User: A glutamate juts from a target helix, right beside a hydrophobic patch of valine, alanine and isoleucine. The site belongs to a YbaK/aminoacyl-tRNA synthetase-associated domain-containing protein, and the binder is a 71-residue minibinder.

The target sequence: MSYNVAEVLFKEEKTMNKQQIYYMLDHNGYNYFSVDHPAVFTIEEMENCNLPYMEYVAKNLFLRDDKKEHYYLVVMTHDKSADLKKLKDVIGSRKLSFASEVDLAIKLDLIKGSVTPLGILNDEDRSVEVIIDNDIMNNEKVGVHPNTNEASVWLSPMDMVKIIEDHGNKIKFIDIPKAG

The starting binder: MNLDPRDPEDREIKRQIFGRISDIYARQGYPRLTPEGEARLAEVRTAEELEAVISEFAVANRRAAGGKPPF

The two are predicted to dock like this:
């Protein structure tokens, strides 16, 4: 089993939910726009919500290697594919697969459908490496979930990076090939 | 990791994982993972089996909550 017993047995006192994300953003003076919407579990469902700034919605993948020793949260533009073989080569990892529902809950306090870089704030061990598509950094905004799939938040990519850096996780910027 | 059903610590680890995931769903207004999962969890012996059981019930709960259109 790859799960850390301490992670399982000792639930941390503070988790970052939607309201605590908004409080953090407000308290630190980050500019953001947020929308509540029905729960979405796929990009297709999200497209049906007629949200503003959909061109800036990120595709977020939570991945693990084949030994379940290294975990990656990949943030990419939504026009790119989840080609794990290409991602492996660009990241320089072992063979990748999608992390499980259990991994999401234990490491990020998330369910599938709400994978987001803001979940990193629940990664108390700073064990998840964040991989950012350079094309995200070229956009005015990035749209992500505030740790729930019933809302979306848009903020500058630089502010997203600062939030992750301030929390203390490793960040790597890579060029992710377009689908094709 | 071995999740021996006869080992109290291993039983508690399984219960804690299931409970955490169920609590996350409840906080977002979704149904808790089903009680049927507890009987299956009692017999799980590996991490891979645990992930499979949790994933199956998580998918079922999301579908019951309308995570997909009915058509």
């Amino acid at each position: 089993m790859s799960y850390n017993v301490a992670e399982v047995l000792f639930k941390e006192e503070k988790t970052m939910n939607k309201q605590q994300i908004y409080y953090m953003l407000d308290h630190n003076g980050y500019n953001y726009f947020s929308v509540d919407h029905p729960a979405v579990f796929t990009i297709e469902e999200m497209e049906n919500c007629n949200l503003p700034y959909m061109e800036y919605v990120a595709k977020n993948l939570f991945l693990r290697d084949d030994k379940k020793e290294h975990y990656y949260l990949v943030v990419m533009t939504h026009d790119k594919s989840a080609d794990l073989k290409k991602l492996k080569d660009v990241i320089g990892s072992r063979k990748l697969s999608f992390a499980s529902e259990v991994d999401l809950a234990i490491k990020l306090d998330l369910i599938k459908g709400s994978v987001t870089p803001l979940g990193i704030l629940n990664d108390e061990d700073r064990s998840v490496e964040v991989i950012i598509d350079n094309d995200i950094m070229n956009n005015e905004k990035v749209g992500v979930h505030p740790n729930t799939n019933e809302a979306s938040v848009w903020l500058s990519p630089m502010d997203m990076v600062k939030i992750i850096e301030d929390h203390g996780n490793k960040i790597k910027f890579i060029d992710i090939p377009k689908a094709g | 990791m071995n999740l021996d059903p006869r080992d109290p610590e291993d039983r508690e680890i399984k219960r804690q994982i299931f409970g955490r995931i169920s609590d996350i769903y409840a906080r977002q207004g979704y149904p808790r993972l089903t009680p049927e999962g507890e009987a299956r969890l009692a017999e799980v012996r590996t991490a891979e089996e645990l992930e499979a059981v949790i994933s199956e019930f998580a998918v079922a709960n999301r579908r019951a909550a309308g995570g997909k259109p009915p058509f």

How do they meet?

Model: The binder's first and third helices flank that glutamate, the target's Glu101, and its neighbour Val102. All structures and binding effects here come from computation, not measurement. Each round makes swaps in the binder and compares the result with the running best.

User: What does Arg20→Ile + Tyr25→Leu do?

Model: Arg20 hydrogen-bonds to the backbone of the target's Glu7 and Ile106, while Tyr25 bonds to its Glu101 and rests on Ile111. Predicted binding is much weaker. Ile20 lies against the target's Lys11 and Ala105, and Leu25 only grazes Ile111. Neither side chain can hydrogen-bond, a likely cause of the loss.

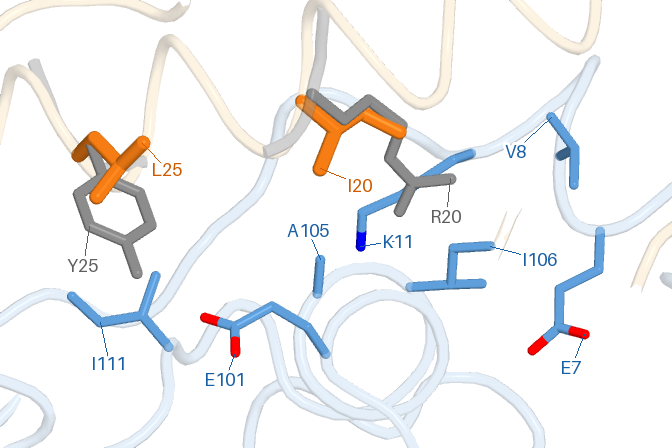
Arg20→Ile + Tyr25→Leu near the target's Glu7, Glu101, Ile106 and Ile111, with old side chains gray, new ones orange and target residues blue. Dashes in these pictures mark polar contacts in a single prediction; some don't hold up in repeat predictions, and the text doesn't count them.

User: And Glu12→Asp + Ile21→Lys?

Model: Glu12 brushes the target's Leu9, and Ile21 sits on its Val102 and Ala105. The predicted effect is strongly negative, and no reliable pose emerges. Burying a charge in that hydrophobic patch is the probable problem, though the swaps are not separated.

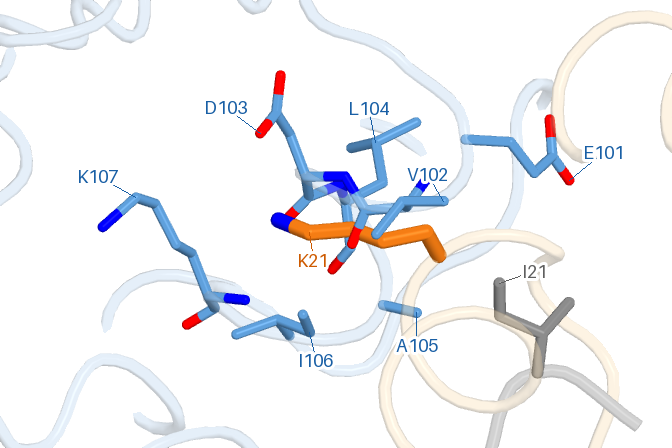
Ile21→Lys, laid onto the earlier design's pose, near the target's Val102, Ala105 and Ile106.

User: What about Glu36→Ala + Gly37→Ser?

Model: Both sit in the second helix, with no lasting target contact. The pair is predicted to impair binding. The new residues also stay clear, but the binder's Ile17 loses the target's Ile106, and its Ile54 loses Glu101. Any effect is presumably indirect.

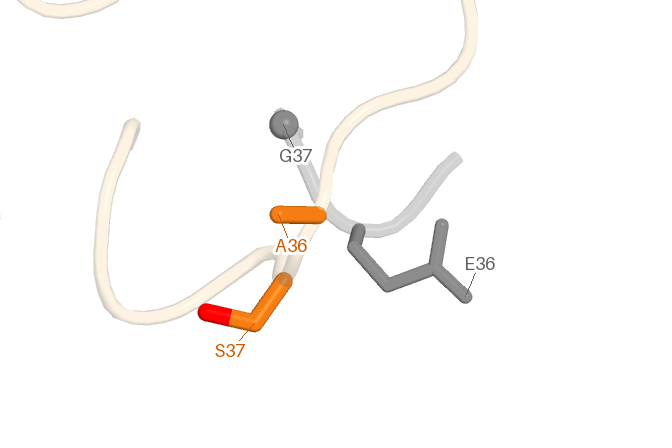
Glu36→Ala + Gly37→Ser, with no target residue close enough to be drawn.

User: How does Tyr30→His + Lys68→Arg fare?

Model: Both are binder loop residues: Tyr30 leans on the target's Phe41, and Lys68 skims its Glu45. Predicted binding is stronger, making this the running best. His30 keeps Phe41 and adds a hydrogen bond to the target's Asn149, while Arg68 has no steady partner. A compact ring that both packs and bonds may explain the gain, but neither swap is tried alone.

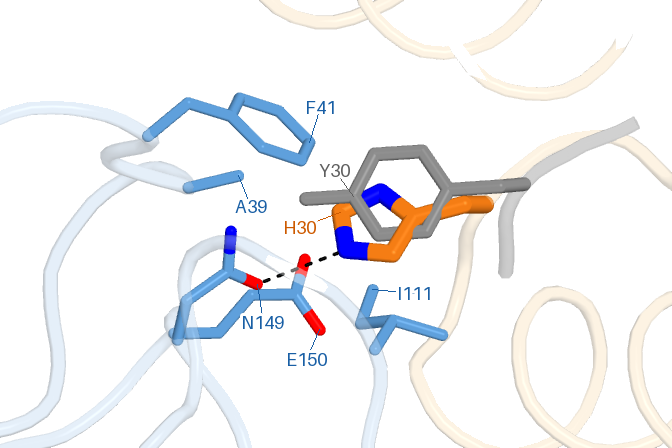
Tyr30→His beside the target's Phe41, Ile111 and Asn149.

User: What comes of Ile13→Gln + Gly66→Tyr?

Model: Ile13, in the first helix, touches the target's Val5, and Gly66, in the third, hardly reaches its Glu45. The predicted effect is negative. Gln13 still meets Val5 and Tyr66 finds the target's Phe41, but the binder's Ile17 leaves Val102. A polar amide may suit the valine poorly, or the bulky ring may shift the fit.

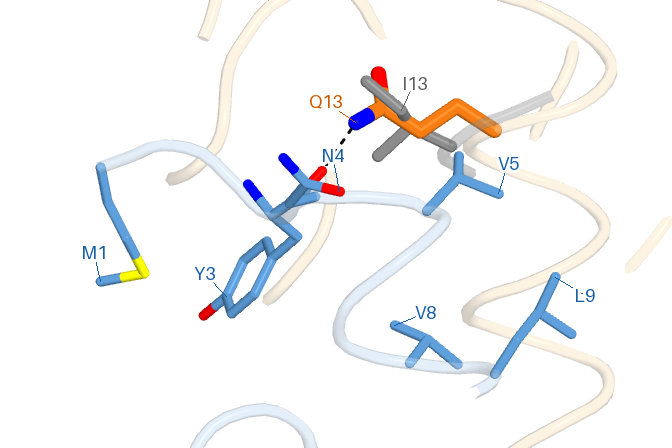
Ile13→Gln near the target's Val5, Val8 and Leu9.

User: And Ile13→Leu + Glu48→Asp?

Model: Ile13 rests on the target's Val5, and Glu48 forms a salt bridge with the target's Lys68. These swaps are predicted to improve binding, and both join the running best. Each contact survives, and the binder's Met1 gains the target's Tyr3. Leucine generally favors helices more than isoleucine does, but the contacts don't reveal which swap matters.

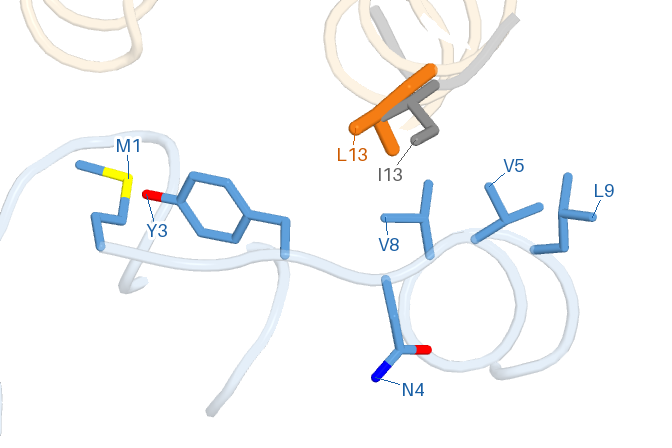
Ile13→Leu near the target's Tyr3, Val5 and Val8.

User: What happens with Tyr25→Phe + Glu51→Leu?

Model: Tyr25 bonds to the target's Glu101. Glu51, in the third helix, hydrogen-bonds to the target's Tyr3 and Ser100 and pairs with its Arg64, despite the like charge of Asp103 nearby. Predicted binding is far weaker, with no trustworthy pose. Removing both the hydroxyl and the carboxylate probably leaves their polar partners unsatisfied.

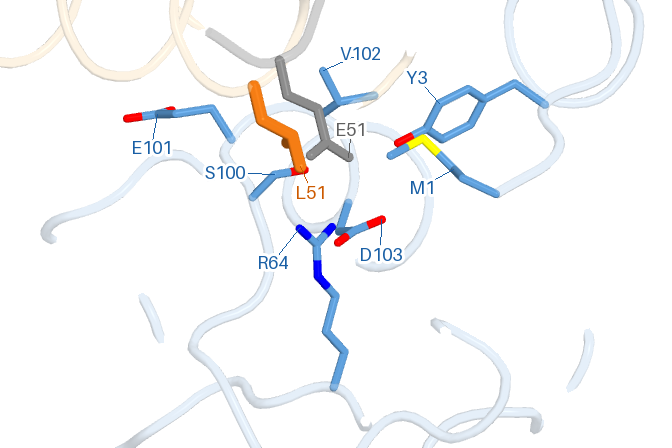
Glu51→Leu, laid onto the earlier design's pose, near the target's Tyr3, Arg64 and Ser100.

User: What about Ile54→Leu alone?

Model: Ile54 presses against the target's Val102 from the third helix. The predicted effect is negative and large. Leu54 scarcely reaches that valine, and the binder's Met1 and Glu51 both lose the target's Tyr3. Isoleucine branches closer to the backbone, so shape seems to matter here beyond hydrophobicity.

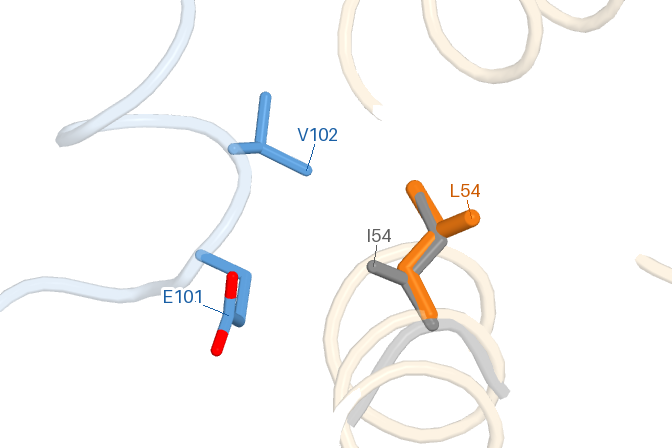
Ile54→Leu beside the target's Glu101 and Val102.

User: And Leu13→Ile + Gly37→Ala?

Model: Leu13 contacts the target's Val5, while Gly37 is away from the interface. Predicted binding is weaker. Ile13 keeps Val5 and Ala37 touches no target residue, but the binder's Arg20 loses its bonds to the target's Ala105 backbone and Asp109. This fits a preference for leucine at 13, or equally for glycine at 37.

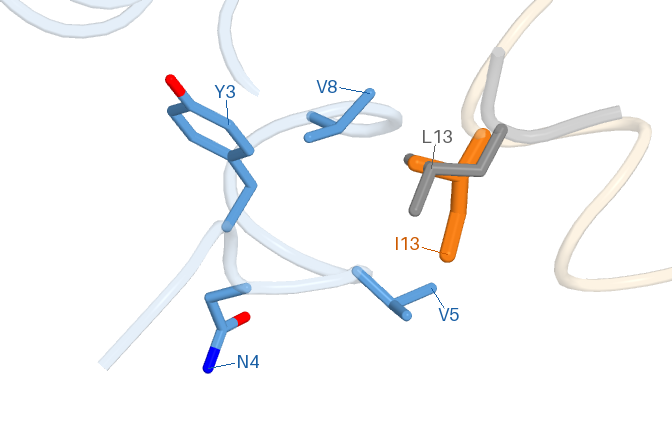
Leu13→Ile near the target's Tyr3, Val5 and Val8.

User: How about Leu13→Phe + Arg62→Tyr?

Model: Leu13 sits on the target's Val5. Arg62, in the third helix, lies along the target's Phe41 and Lys112 and forms a salt bridge with Glu101. The combination is predicted to impair binding. Phe13 spreads over the target's Tyr3, Val5 and Val8, but Tyr62 retains only Phe41, and the binder's Arg20 loses Asp109. The extra packing apparently cannot repay the lost charge pairs.

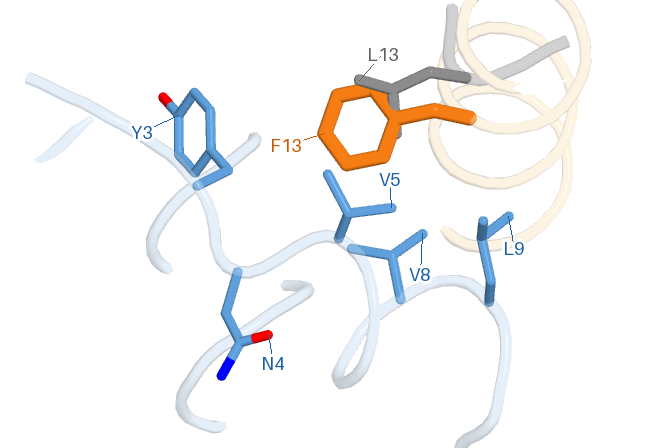
Leu13→Phe near the target's Tyr3, Val5 and Val8.

User: What does Arg62→Gly do?

Model: It removes the side chain spanning the target's Phe41, Lys112 and Glu101. Predicted binding is much weaker. Gly62 holds none of them, and the binder's Leu13 and Arg20 lose contacts too. Packing and charge pairing vanish together, and glycine may also loosen the helix.

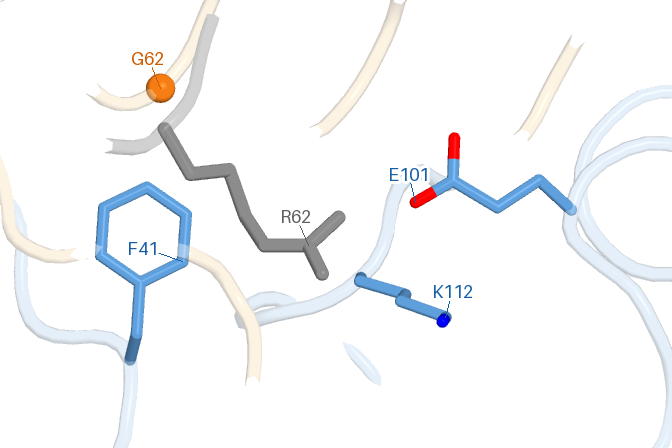
Arg62→Gly near the target's Phe41, Glu101 and Lys112.

User: And Ala58→Gly?

Model: Ala58, a helical turn earlier, sets its methyl against the target's Glu101. The swap is predicted to impair binding severely. Gly58 makes only glancing contact, and the binder's His30 loses the target's Phe41. That methyl probably fills a small gap while steadying the helix.

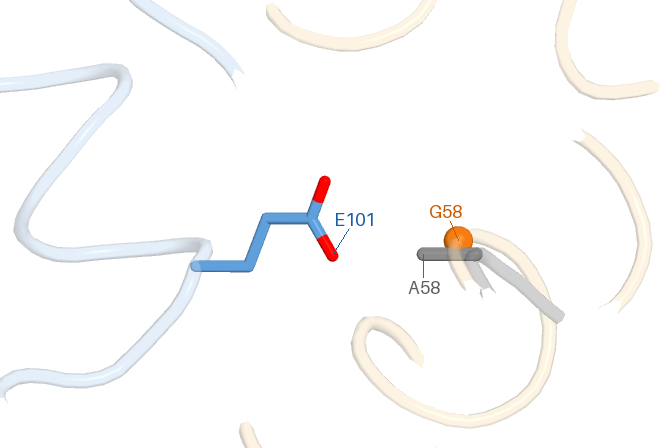
Ala58→Gly beside the target's Glu101.

User: What about Arg62→Gln?

Model: Arg62 again starts against the target's Phe41, Lys112 and Glu101. The predicted effect is negative, though less so than with glycine. Gln62 keeps Phe41 but cannot form the salt bridge, and the binder's Arg20 loses the target's Asp109. Together with tyrosine and glycine, this suggests that both packing and positive charge count here.

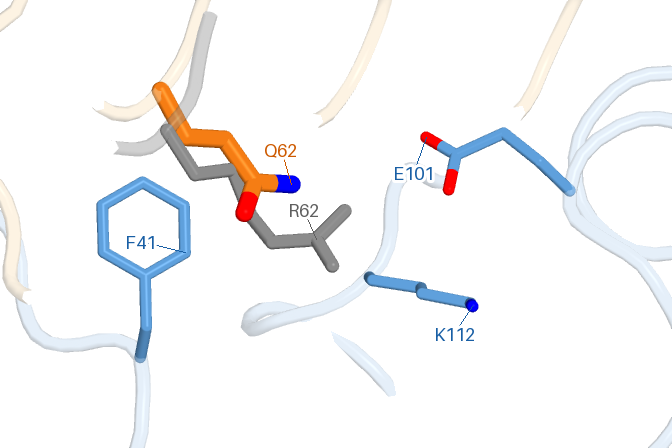
Arg62→Gln near the target's Phe41, Glu101 and Lys112.

User: How does Leu13→Thr + His30→Ile turn out?

Model: Leu13 covers the target's Val5, and His30 engages its Phe41 and Asn149. Predicted binding is far weaker, and the binder has no dependable placement. Threonine offers less hydrophobic surface and isoleucine lacks a hydrogen-bonding ring, so either could be responsible.

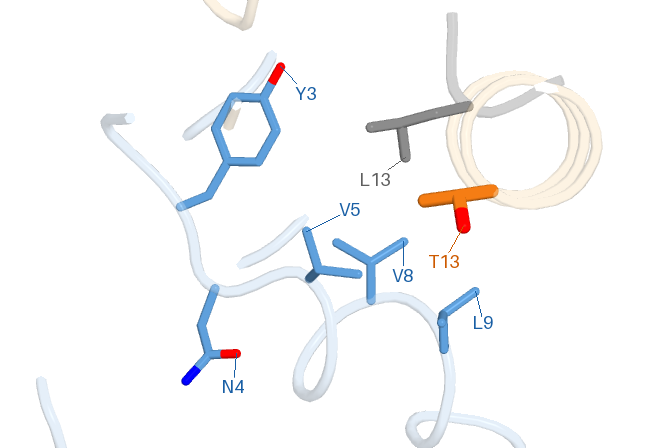
Leu13→Thr near the target's Val5, Val8 and Leu9.

User: And Arg20→Ile + His30→Arg?

Model: Arg20 now bonds to the backbone of the target's Glu7, Val8 and Ala105, touches Lys11 and pairs with Asp109. His30 holds the target's Phe41 and Asn149. The predicted effect is negative. Ile20 keeps only Lys11, and Arg30 settles on no target residue. Losing polar links at both positions is the likely cost.

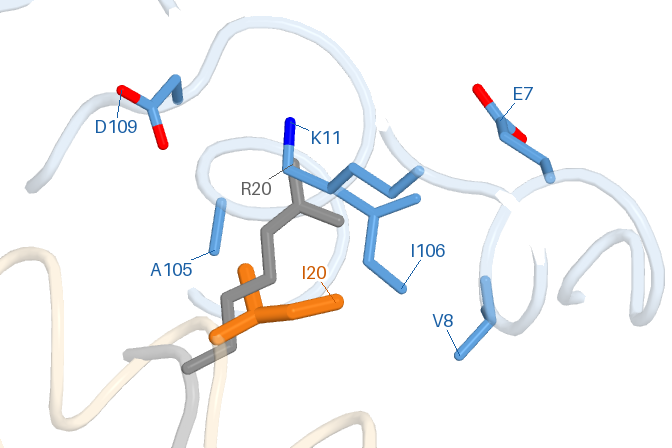
Arg20→Ile near the target's Glu7, Val8, Ala105 and Asp109.

User: What happens with Glu51→Tyr?

Model: Glu51 links the target's Tyr3, Ser100 and Arg64 and touches Val102, close to Asp103. This swap is predicted to impair binding greatly. Tyr51 retains only Val102. As the round with leucine here also suggests, the carboxylate's bonds seem to outweigh any repulsion from the aspartate.

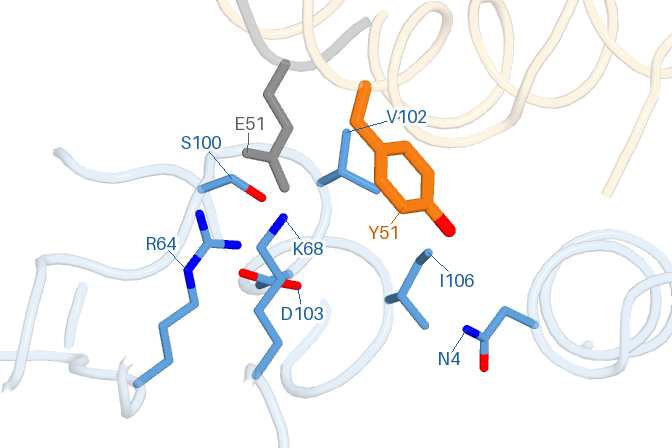
Glu51→Tyr near the target's Arg64, Ser100, Val102 and Asp103.

User: What about Ala47→Tyr?

Model: Ala47, in the third helix, has no steady target contact in the running best. Predicted binding is stronger, so the swap is kept. Tyr47 lies against the target's Ser2 and Tyr3, and the binder's Leu13 also gains Tyr3, although its Met1 and Glu51 lose their links to it. The ring probably fills space by the target's N-terminus that alanine leaves open.

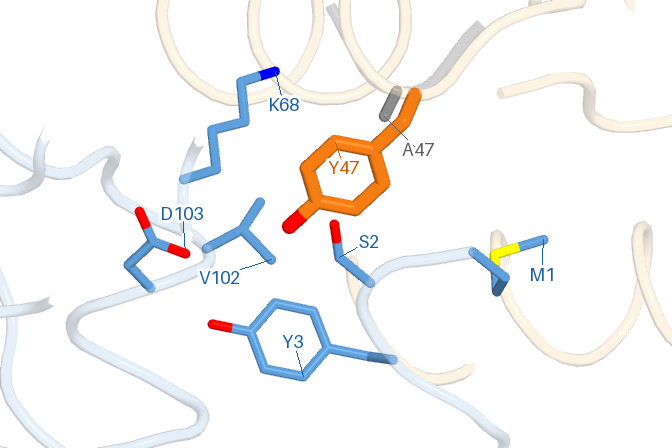
Ala47→Tyr near the target's Met1, Ser2 and Tyr3.

User: Which design is best overall?

Model: The one carrying Ile13→Leu + Tyr30→His + Ala47→Tyr + Glu48→Asp + Lys68→Arg. Its predicted binding is much stronger than the starting binder's, and its interface is modelled with confidence.

Its sequence: MNLDPRDPEDRELKRQIFGRISDIYARQGHPRLTPEGEARLAEVRTYDELEAVISEFAVANRRAAGGRPPF

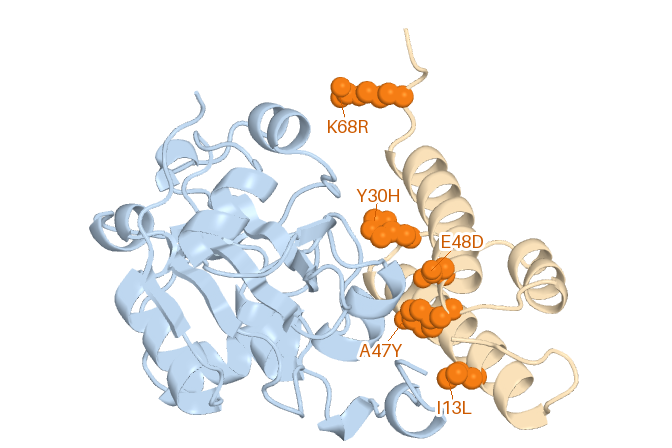
The whole final complex, with the target pale blue, the binder pale orange and side chains that differ from the start as orange spheres.

User: So what does this target want from a binder?

Model: The predictions favor a closely fitted hydrophobic centre edged with polar partners. Single swaps give the clearest evidence: isoleucine at 54 against the target's Val102, alanine at 58 against its Glu101, arginine at 62 reaching Glu101 and Phe41, glutamate at 51 facing Arg64 and Ser100, and tyrosine at 47 against Ser2 and Tyr3.

Paired swaps suggest, less firmly, leucine at 13 on the target's Val5, isoleucine at 21 on Val102 and Ala105, arginine at 20 for the target's backbone and Asp109, tyrosine at 25 for Glu101, and histidine at 30 for Phe41 and Asn149. The binder's Asp48 keeps a salt bridge with the target's Lys68.

The predictions argue against putting charge in the hydrophobic patch, trading polar links for packing alone, and placing glycine at 58 or 62. Even a swap as mild as isoleucine to leucine is disfavored at 54.